Fitting an antibody to a bacterial glycine-rich cell wall structural protein

This site on a bacterial glycine-rich cell wall structural protein poses a mixed chemical problem. Its helices expose small nonpolar side chains among amides and charges, while nearby strands and loops carry several acidic residues. An antibody has to cover the greasy patches without stranding polar groups away from water.

Target sequence: MKVMLATKGSALDSEIDDRFARAGYFLIYDDETQHLDVIDNSKQLSHGAGPQAVQIAIDNACCCLLSAIPGENAIKAIKSAGIEVYEAVGLSASQALEKLKTNQLKKL

Starting antibody Fv: VH: QVQLVQSGAEVKKPGASVKVSCKAFGYTFTSNIMHWVRQAPGQGLEWVGWIYLNNGETKYAQKFQGRVTMTRDTSISTAYMELSRLRSDDTAVYYCARPVINTVQNRRWVWGQGTMVTVSS VL: DIQMTQSPSSVSASVGDRVTIACRASQDIFNFLNWYQQRPGKAPQLLIYAANNLQSGVPSRFSGSGSGTDFTLTINSLQPEDFATYYCQQGLTLPKTFGGGTKLEIK

Predicted structure:
Amino acid sequence: MKVMLATKGSALDSEIDDRFARAGYFLIYDDETQHLDVIDNSKQLSHGAGPQAVQIAIDNACCCLLSAIPGENAIKAIKSAGIEVYEAVGLSASQALEKLKTNQLKKL
Amino acid sequence: QVQLVQSGAEVKKPGASVKVSCKAFGYTFTSNIMHWVRQAPGQGLEWVGWIYLNNGETKYAQKFQGRVTMTRDTSISTAYMELSRLRSDDTAVYYCARPVINTVQNRRWVWGQGTMVTVSS
Amino acid sequence: DIQMTQSPSSVSASVGDRVTIACRASQDIFNFLNWYQQRPGKAPQLLIYAANNLQSGVPSRFSGSGSGTDFTLTINSLQPEDFATYYCQQGLTLPKTFGGGTKLEIK
Repeated sequence: MKVMLATKGSALDSEIDDRFARAGYFLIYDDETQHLDVIDNSKQLSHGAGPQAVQIAIDNACCCLLSAIPGENAIKAIKSAGIEVYEAVGLSASQALEKLKTNQLKKL
Repeated sequence: QVQLVQSGAEVKKPGASVKVSCKAFGYTFTSNIMHWVRQAPGQGLEWVGWIYLNNGETKYAQKFQGRVTMTRDTSISTAYMELSRLRSDDTAVYYCARPVINTVQNRRWVWGQGTMVTVSS
Repeated sequence: DIQMTQSPSSVSASVGDRVTIACRASQDIFNFLNWYQQRPGKAPQLLIYAANNLQSGVPSRFSGSGSGTDFTLTINSLQPEDFATYYCQQGLTLPKTFGGGTKLEIK
């Protein structure tokens, strides 16, 4: 299971960012191997941030996105790609992952 | 810098199999998905499938189901695509390719040099 | 599967011309449309991603537009190195599907 998380920092103890497309980092976590890829989003584009963030989840074959609520068009695109979206603001990345495994996250 | 180097050209008879290798060099730290794409002479690009290098999970285009097998050997950073029961219309250049994303702004898709597979009687 | 239709299949143009290439998806792909350039004997190279974002190092004379099902690649002031084949590709779902290509030839 490969999960994308939109976070303030680059580690699993980092908080989920209050924004999806403008998050500081995107973490790509592979639950089977416990491998973590870190994508630096700190130099955000003026335009197109939402589509670029969605494309990262698609290109990494993520099953799930744990983030703040994405924009309406981003949610539609993510779901059309077969990726499930969950709201996780108020949690660390590790807390969000645990709640995903126990079905305690709000699916969007 | 990520680089993909593929095995050399192959000439095969109809009914045979071919196994193309794709070895990764350099540091990669974003995606472990390897795609395979082919291009018949003078024709467009056609997606064959992908393999997730971490666990070997694959997805194939329906056209190739039952004839293609993608594998990997993580100890030598190499992915393989094997195509069986070759036909003359399998003659193509076969590419491996993977996305490399270090930052949101620095996004690339790295391609191997291609492997020409010729199927002729 | 999402079908990608490119037009025209070939274009003959002169250096300095403005060229447009159209790509249509069989269903809504939002903005998940990539453009590739392929020179003879070479692997494809990503030119534009997410419909209108230039890949690093791509000259500003290239631009992309469109969303949903209809997309356009534009080359302003064509240069000799731009004579190549161009492919659109939808990046939303598997299988990844490509347009049939547009061969851009020097007049």

None of these antibodies has been made or assayed, so all structures and outcomes are computed. Antibody residues are marked VH or VL, and numbering runs sequentially along each chain. Each candidate is built from the incumbent, the best design so far, and compared with it.

1. VH Thr30 has no steady target contact, and VL Thr93 only grazes target Ser80 and Ala81. What does VH T30H/VL T93N do? Result: Predicted affinity is about the same, and the starting design stays. VH His30 finds no regular partner, and VL Asn93 remains at the fringe.

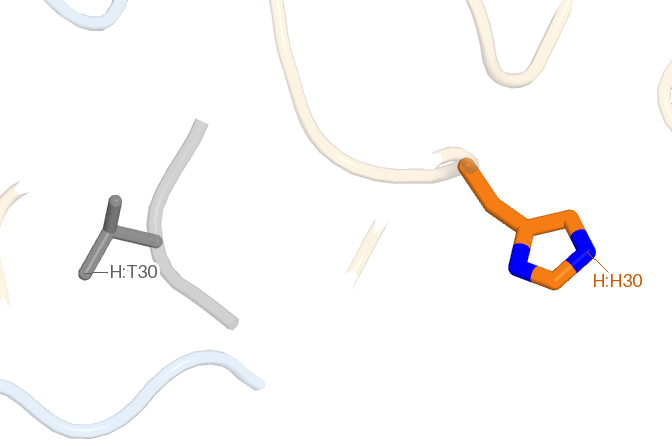
VH T30H, with the old binder overlaid on the new pose and no target residue in range; close-ups show old side chains in gray, new ones in orange and target residues in blue. Throughout, dashed lines are the polar contacts of just the one model drawn; the text goes by what most predictions agree on, which may be fewer bonds.

2. VH Asn55 hydrogen-bonds to target Glu32. How does the longer amide of VH N55Q fare? Result: The modelled interaction hardly changes, and the mutation is dropped. VH Gln55 only brushes target Met1, Asp30, Glu32 and Thr33, suggesting that the original bond contributes little.

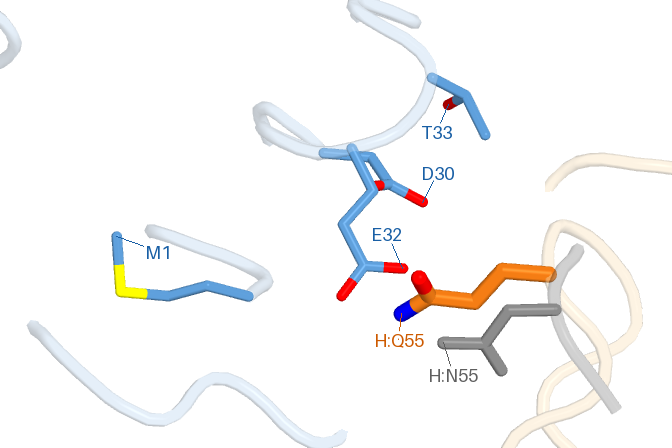
VH N55Q beside target Met1, Asp30, Glu32 and Thr33.

3. VH Arg107, in CDR-H3, hydrogen-bonds to the backbone of target Gln52 and rests against Gln55. What happens with VH R107Y? Result: The modelled interaction gets stronger, and this candidate becomes the incumbent. VH Tyr107 lies against target Ile56 and Asp59 and hydrogen-bonds to the latter. VH His35 and VH Asn102 also gain bonds to the target backbone, at Asp59 and Asp40 respectively. A ring tipped with a hydroxyl plausibly suits this partly greasy, partly acidic helix.

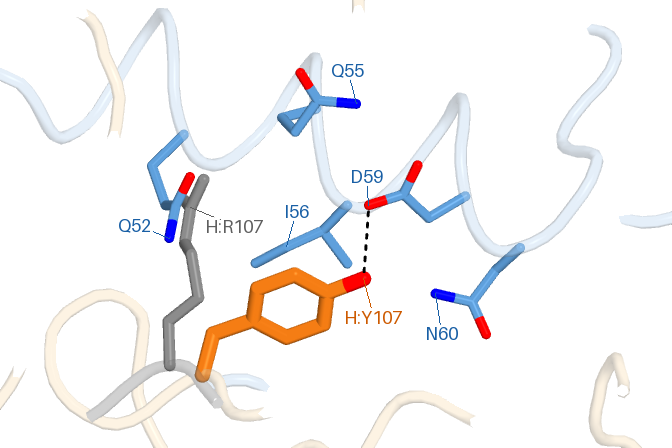
VH R107Y with target Gln52, Gln55, Ile56 and Asp59.

4. VH Ile33 touches target Asn60 and Ala61, while the backbone of VL Gly91 bonds to target Gln55. Does VH I33L/VL G91S change anything? Result: The pair is computed to be roughly neutral and is not kept. VL Ser91 adds a hydrogen bond to target Gln55, but VH Leu33 loses target Ala61 and VH His35 loses its bond. These changes may cancel.

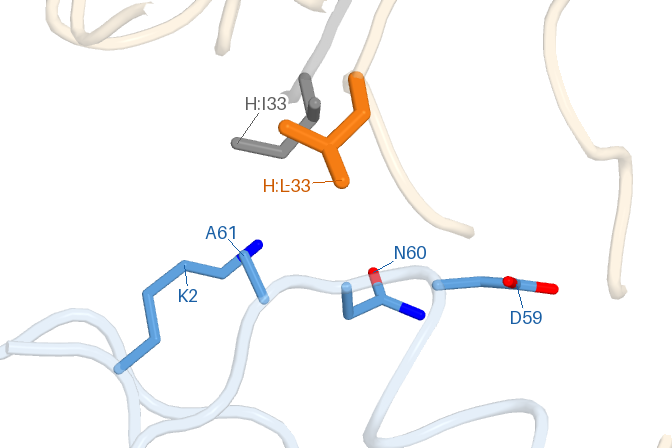
VH I33L near target Lys2, Asp59, Asn60 and Ala61.

5. VH Tyr107 covers target Ile56 and bonds to Asp59. What follows from VH Y107G? Result: The predicted loss is large, so tyrosine stays. VH Gly107 scarcely reaches the helix, and VH Asn102 and VH Thr103 lose their hold on target Asp40. Glycine removes the ring and probably loosens the loop as well.

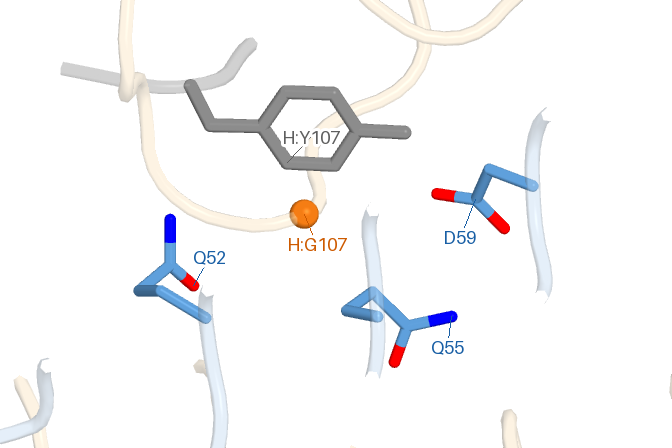
VH Y107G with target Gln52, Gln55 and Asp59, the old binder overlaid on the new pose.

6. VH Thr103 sits against target Asp40, and VL Phe32 against target Val54, Gln55 and Ala77. How does VH T103L/VL F32D compare? Result: It is expected to reduce affinity sharply and is discarded. Neither new side chain can be placed reliably. Putting a carboxylate on a largely nonpolar patch is a plausible cause, but the two mutations cannot be separated.

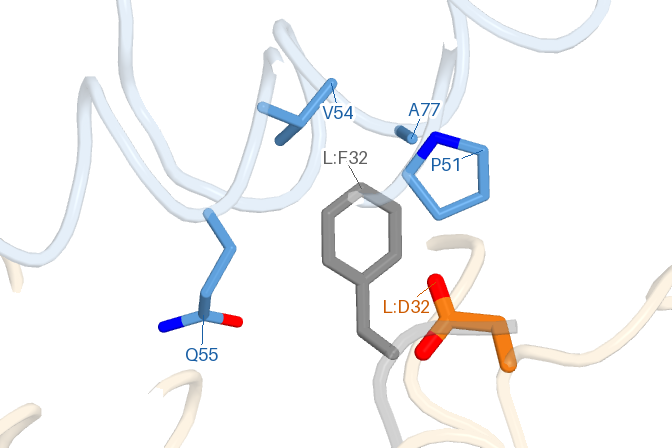
VL F32D with target Pro51, Val54, Gln55 and Ala77.

7. VH Tyr52 contacts target Lys2 and Asp30, hydrogen-bonding to the aspartate. What does the smaller ring of VH Y52H bring? Result: Predicted binding is essentially level, and the incumbent stands. VH His52 keeps only the lysine contact, and VH Glu57 comes near the like-charged target Glu32. The tyrosine's hydrogen bond appears dispensable.

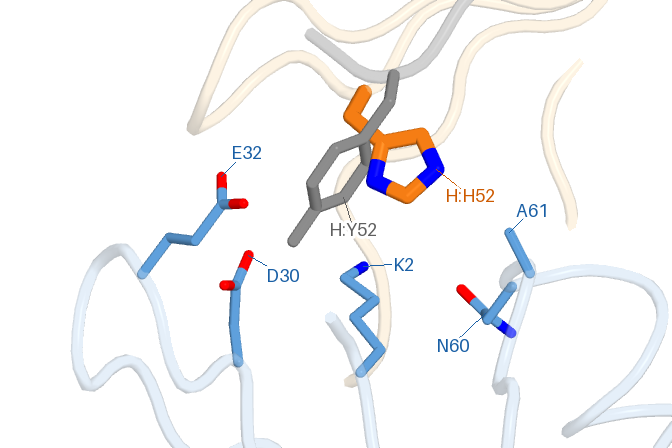
VH Y52H beside target Lys2, Asp30 and Glu32.

8. VL Phe30 leans on target Lys76 and Ala77. What if VL F30I swaps the ring for a branched chain? Result: Little changes in computed affinity, and phenylalanine is retained. VL Ile30 covers the same residues, so nonpolar bulk may be enough here. Nearby, VL Asp28 gains a salt bridge to target Lys76, while VL Asn31 leaves target Pro51.

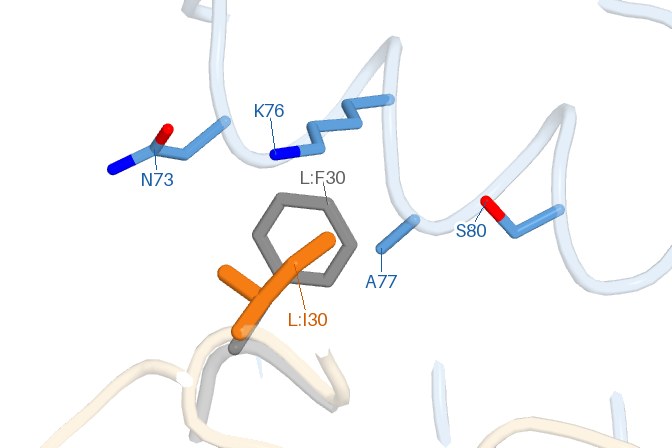
VL F30I with target Asn73, Lys76, Ala77 and Ser80.

9. In the incumbent's model, VL Asn53 just skims target His47 and Gly48. What is the effect of VL N53F? Result: No clear gain or loss is predicted, so the mutation is left behind. VL Phe53 settles onto both loop residues, but the backbone bond between VH Asn102 and target Asp40 disappears, possibly offsetting that packing.

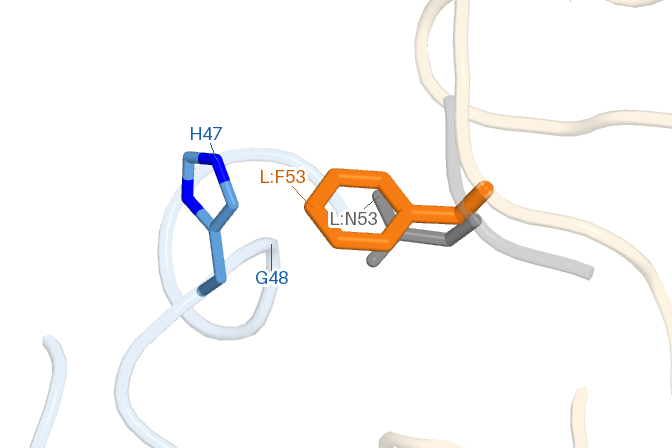
VL N53F beside target His47 and Gly48.

10. VL Asn31 rests on target Pro51. How does the design respond to VL N31M? Result: The mutation is expected to enhance affinity and joins the incumbent. VL Met31 has no persistent target contact in this model. VL Phe30 gains contact with target Ser80, while VH His35 loses its bond to target Asp59. These contacts do not readily explain the gain.

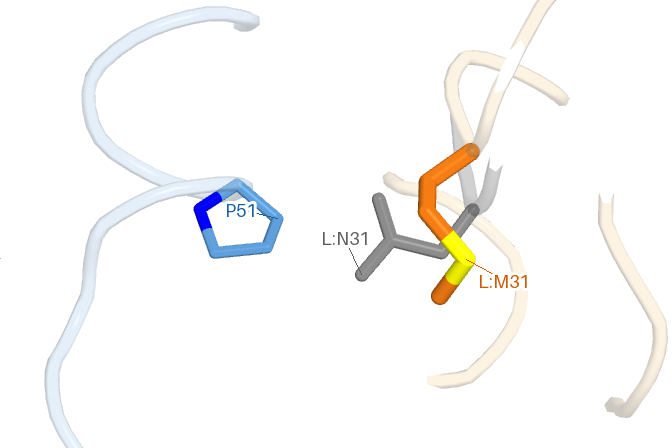
VL N31M with target Pro51.

11. VH Asn102 pairs with target Asp40, backbone to backbone. Does VH N102I make a difference? Result: The modelled interaction is about as strong as before, and asparagine remains. VH Ile102 makes the same bond, which fits a contact that depends on the main chain more than on the side chain.

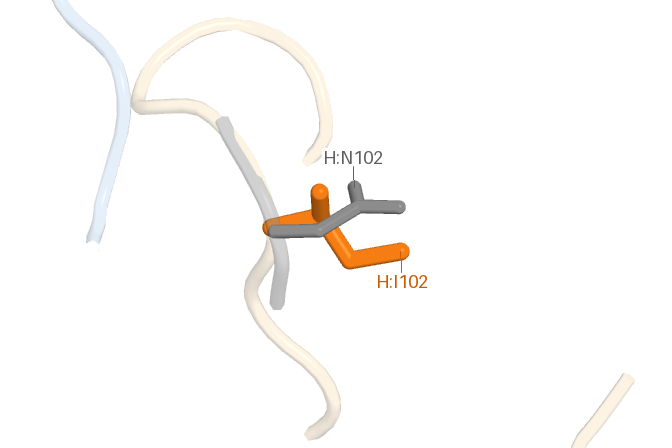
VH N102I, with no target residue near enough to draw.

12. VL Asn53 now touches and hydrogen-bonds to target Gln52, and VL Leu92 sits on target Ala81. What comes of VL N53R/L92Y? Result: The pair is computed to be strongly unfavorable and is rejected. VL Arg53 gives up target Gln52 and only grazes Gly48. VL Tyr92 spreads over target Ser80 and Ala81, while VL Phe30 loses that serine. Either mutation could be responsible.

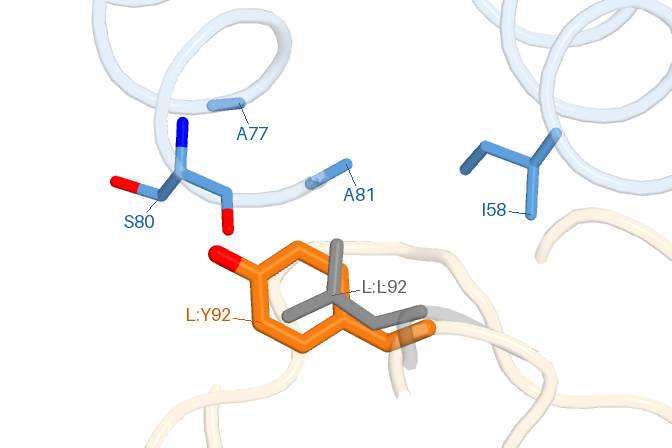
VL L92Y with target Ile58, Ala77, Ser80 and Ala81.

13. VH Tyr52 contacts target Lys2 and bonds to Asp30, while VL Asn53 bonds to target Gln52. Where does VH Y52D/VL N53I lead? Result: There is a predicted gain, and both mutations are carried forward. VH Asp52 forms a salt bridge with target Lys2, despite lying near the like-charged Asp30. VL Ile53 nestles against target Leu45 and Gly48. VH Ser31 and VH Asn32 gain hydrogen bonds, while VH Asn55 loses its bond to target Glu32. Charge pairing and nonpolar packing may both contribute, but neither mutation is tried alone.

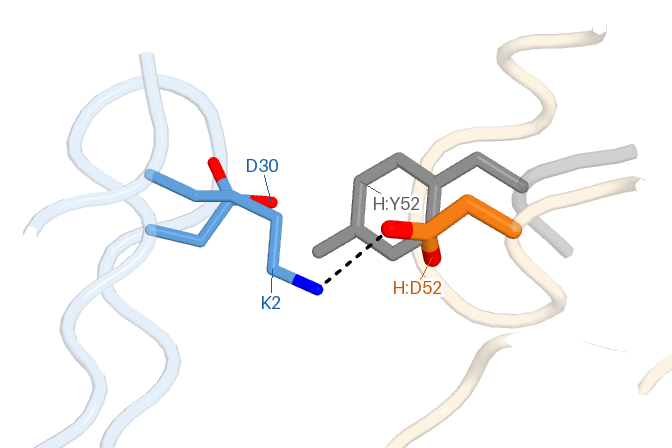
VH Y52D beside target Lys2 and Asp30.

14. VL Leu92 still sits on target Ala81. What does VL L92Y do by itself? Result: The modelled interaction gets weaker, so leucine stays. VL Tyr92 hydrogen-bonds to the backbone of target Ala77 and Ala81, yet VH Ser31, VH Ile33 and VH Tyr107 lose contacts with target Asp59, Ala61 and Gln55 respectively. The larger ring may shift the antibody's seating, which could also account for part of candidate 12's loss.

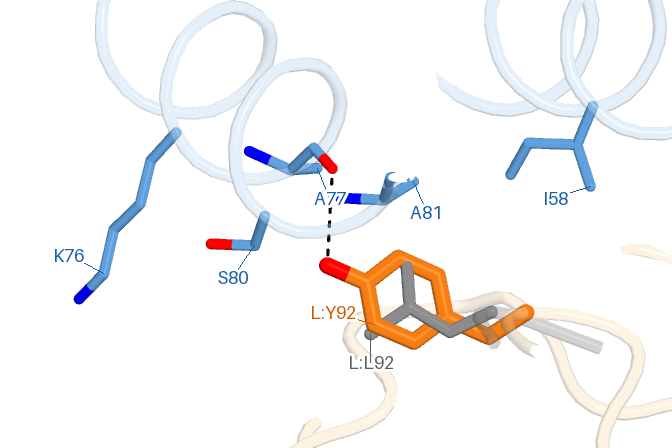
VL L92Y among target Ile58, Lys76, Ala77, Ser80 and Ala81.

15. VH Gln105 lies along target Lys43 and bonds to its backbone. How does VH Q105V fare? Result: Expected affinity barely moves, and the incumbent is unchanged. VH Val105 makes only glancing contact with target Lys43, Gln44 and Leu45, so the glutamine's bond seems to add little.

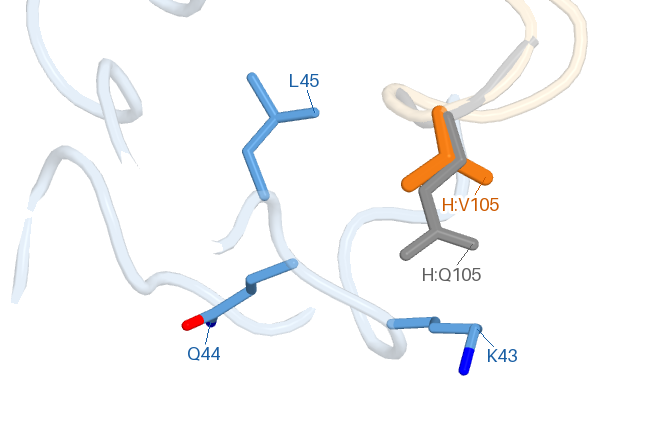
VH Q105V near target Lys43, Gln44 and Leu45.

The best design is candidate 13, which carries VH Y52D/R107Y and VL N31M/N53I. Its predicted gain over the start is large, and its interface is modelled with confidence.

Final sequence: VH: QVQLVQSGAEVKKPGASVKVSCKAFGYTFTSNIMHWVRQAPGQGLEWVGWIDLNNGETKYAQKFQGRVTMTRDTSISTAYMELSRLRSDDTAVYYCARPVINTVQNYRWVWGQGTMVTVSS VL: DIQMTQSPSSVSASVGDRVTIACRASQDIFMFLNWYQQRPGKAPQLLIYAANILQSGVPSRFSGSGSGTDFTLTINSLQPEDFATYYCQQGLTLPKTFGGGTKLEIK

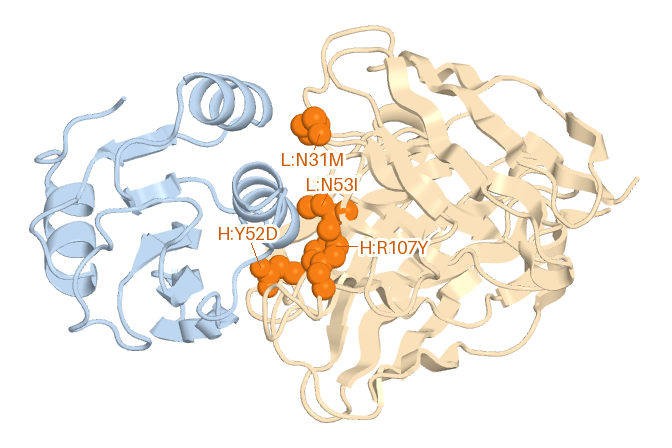
The final complex, with the target in pale blue, the antibody in pale orange and side chains that differ from the start as orange spheres.

The predictions favor a binder anchored through CDR-H3. Tyrosine at VH 107 does better than arginine and far better than glycine, apparently by combining helix packing with a hydrogen bond to target Asp59. Nonpolar VH Ile101 and VH Val104 pack alongside it, and the loop's backbone pairs with target Asp40.

On the light chain, the models favor hydrophobic side chains: VL Phe32 across the target helices, phenylalanine or isoleucine at VL 30, and VL Leu92 on target Ala81. Methionine is preferred to asparagine at VL 31 and touches target Pro51 in the final model, though the reason for its benefit is uncertain. Aspartate at VH 52, facing target Lys2, and isoleucine at VL 53, facing target Leu45, are supported as a pair.

The predictions argue against glycine at VH 107, tyrosine at VL 92 and the combinations VH T103L/VL F32D and VL N53R/L92Y. They also caution against chasing extra hydrogen bonds, which may bring no benefit when contacts elsewhere are lost.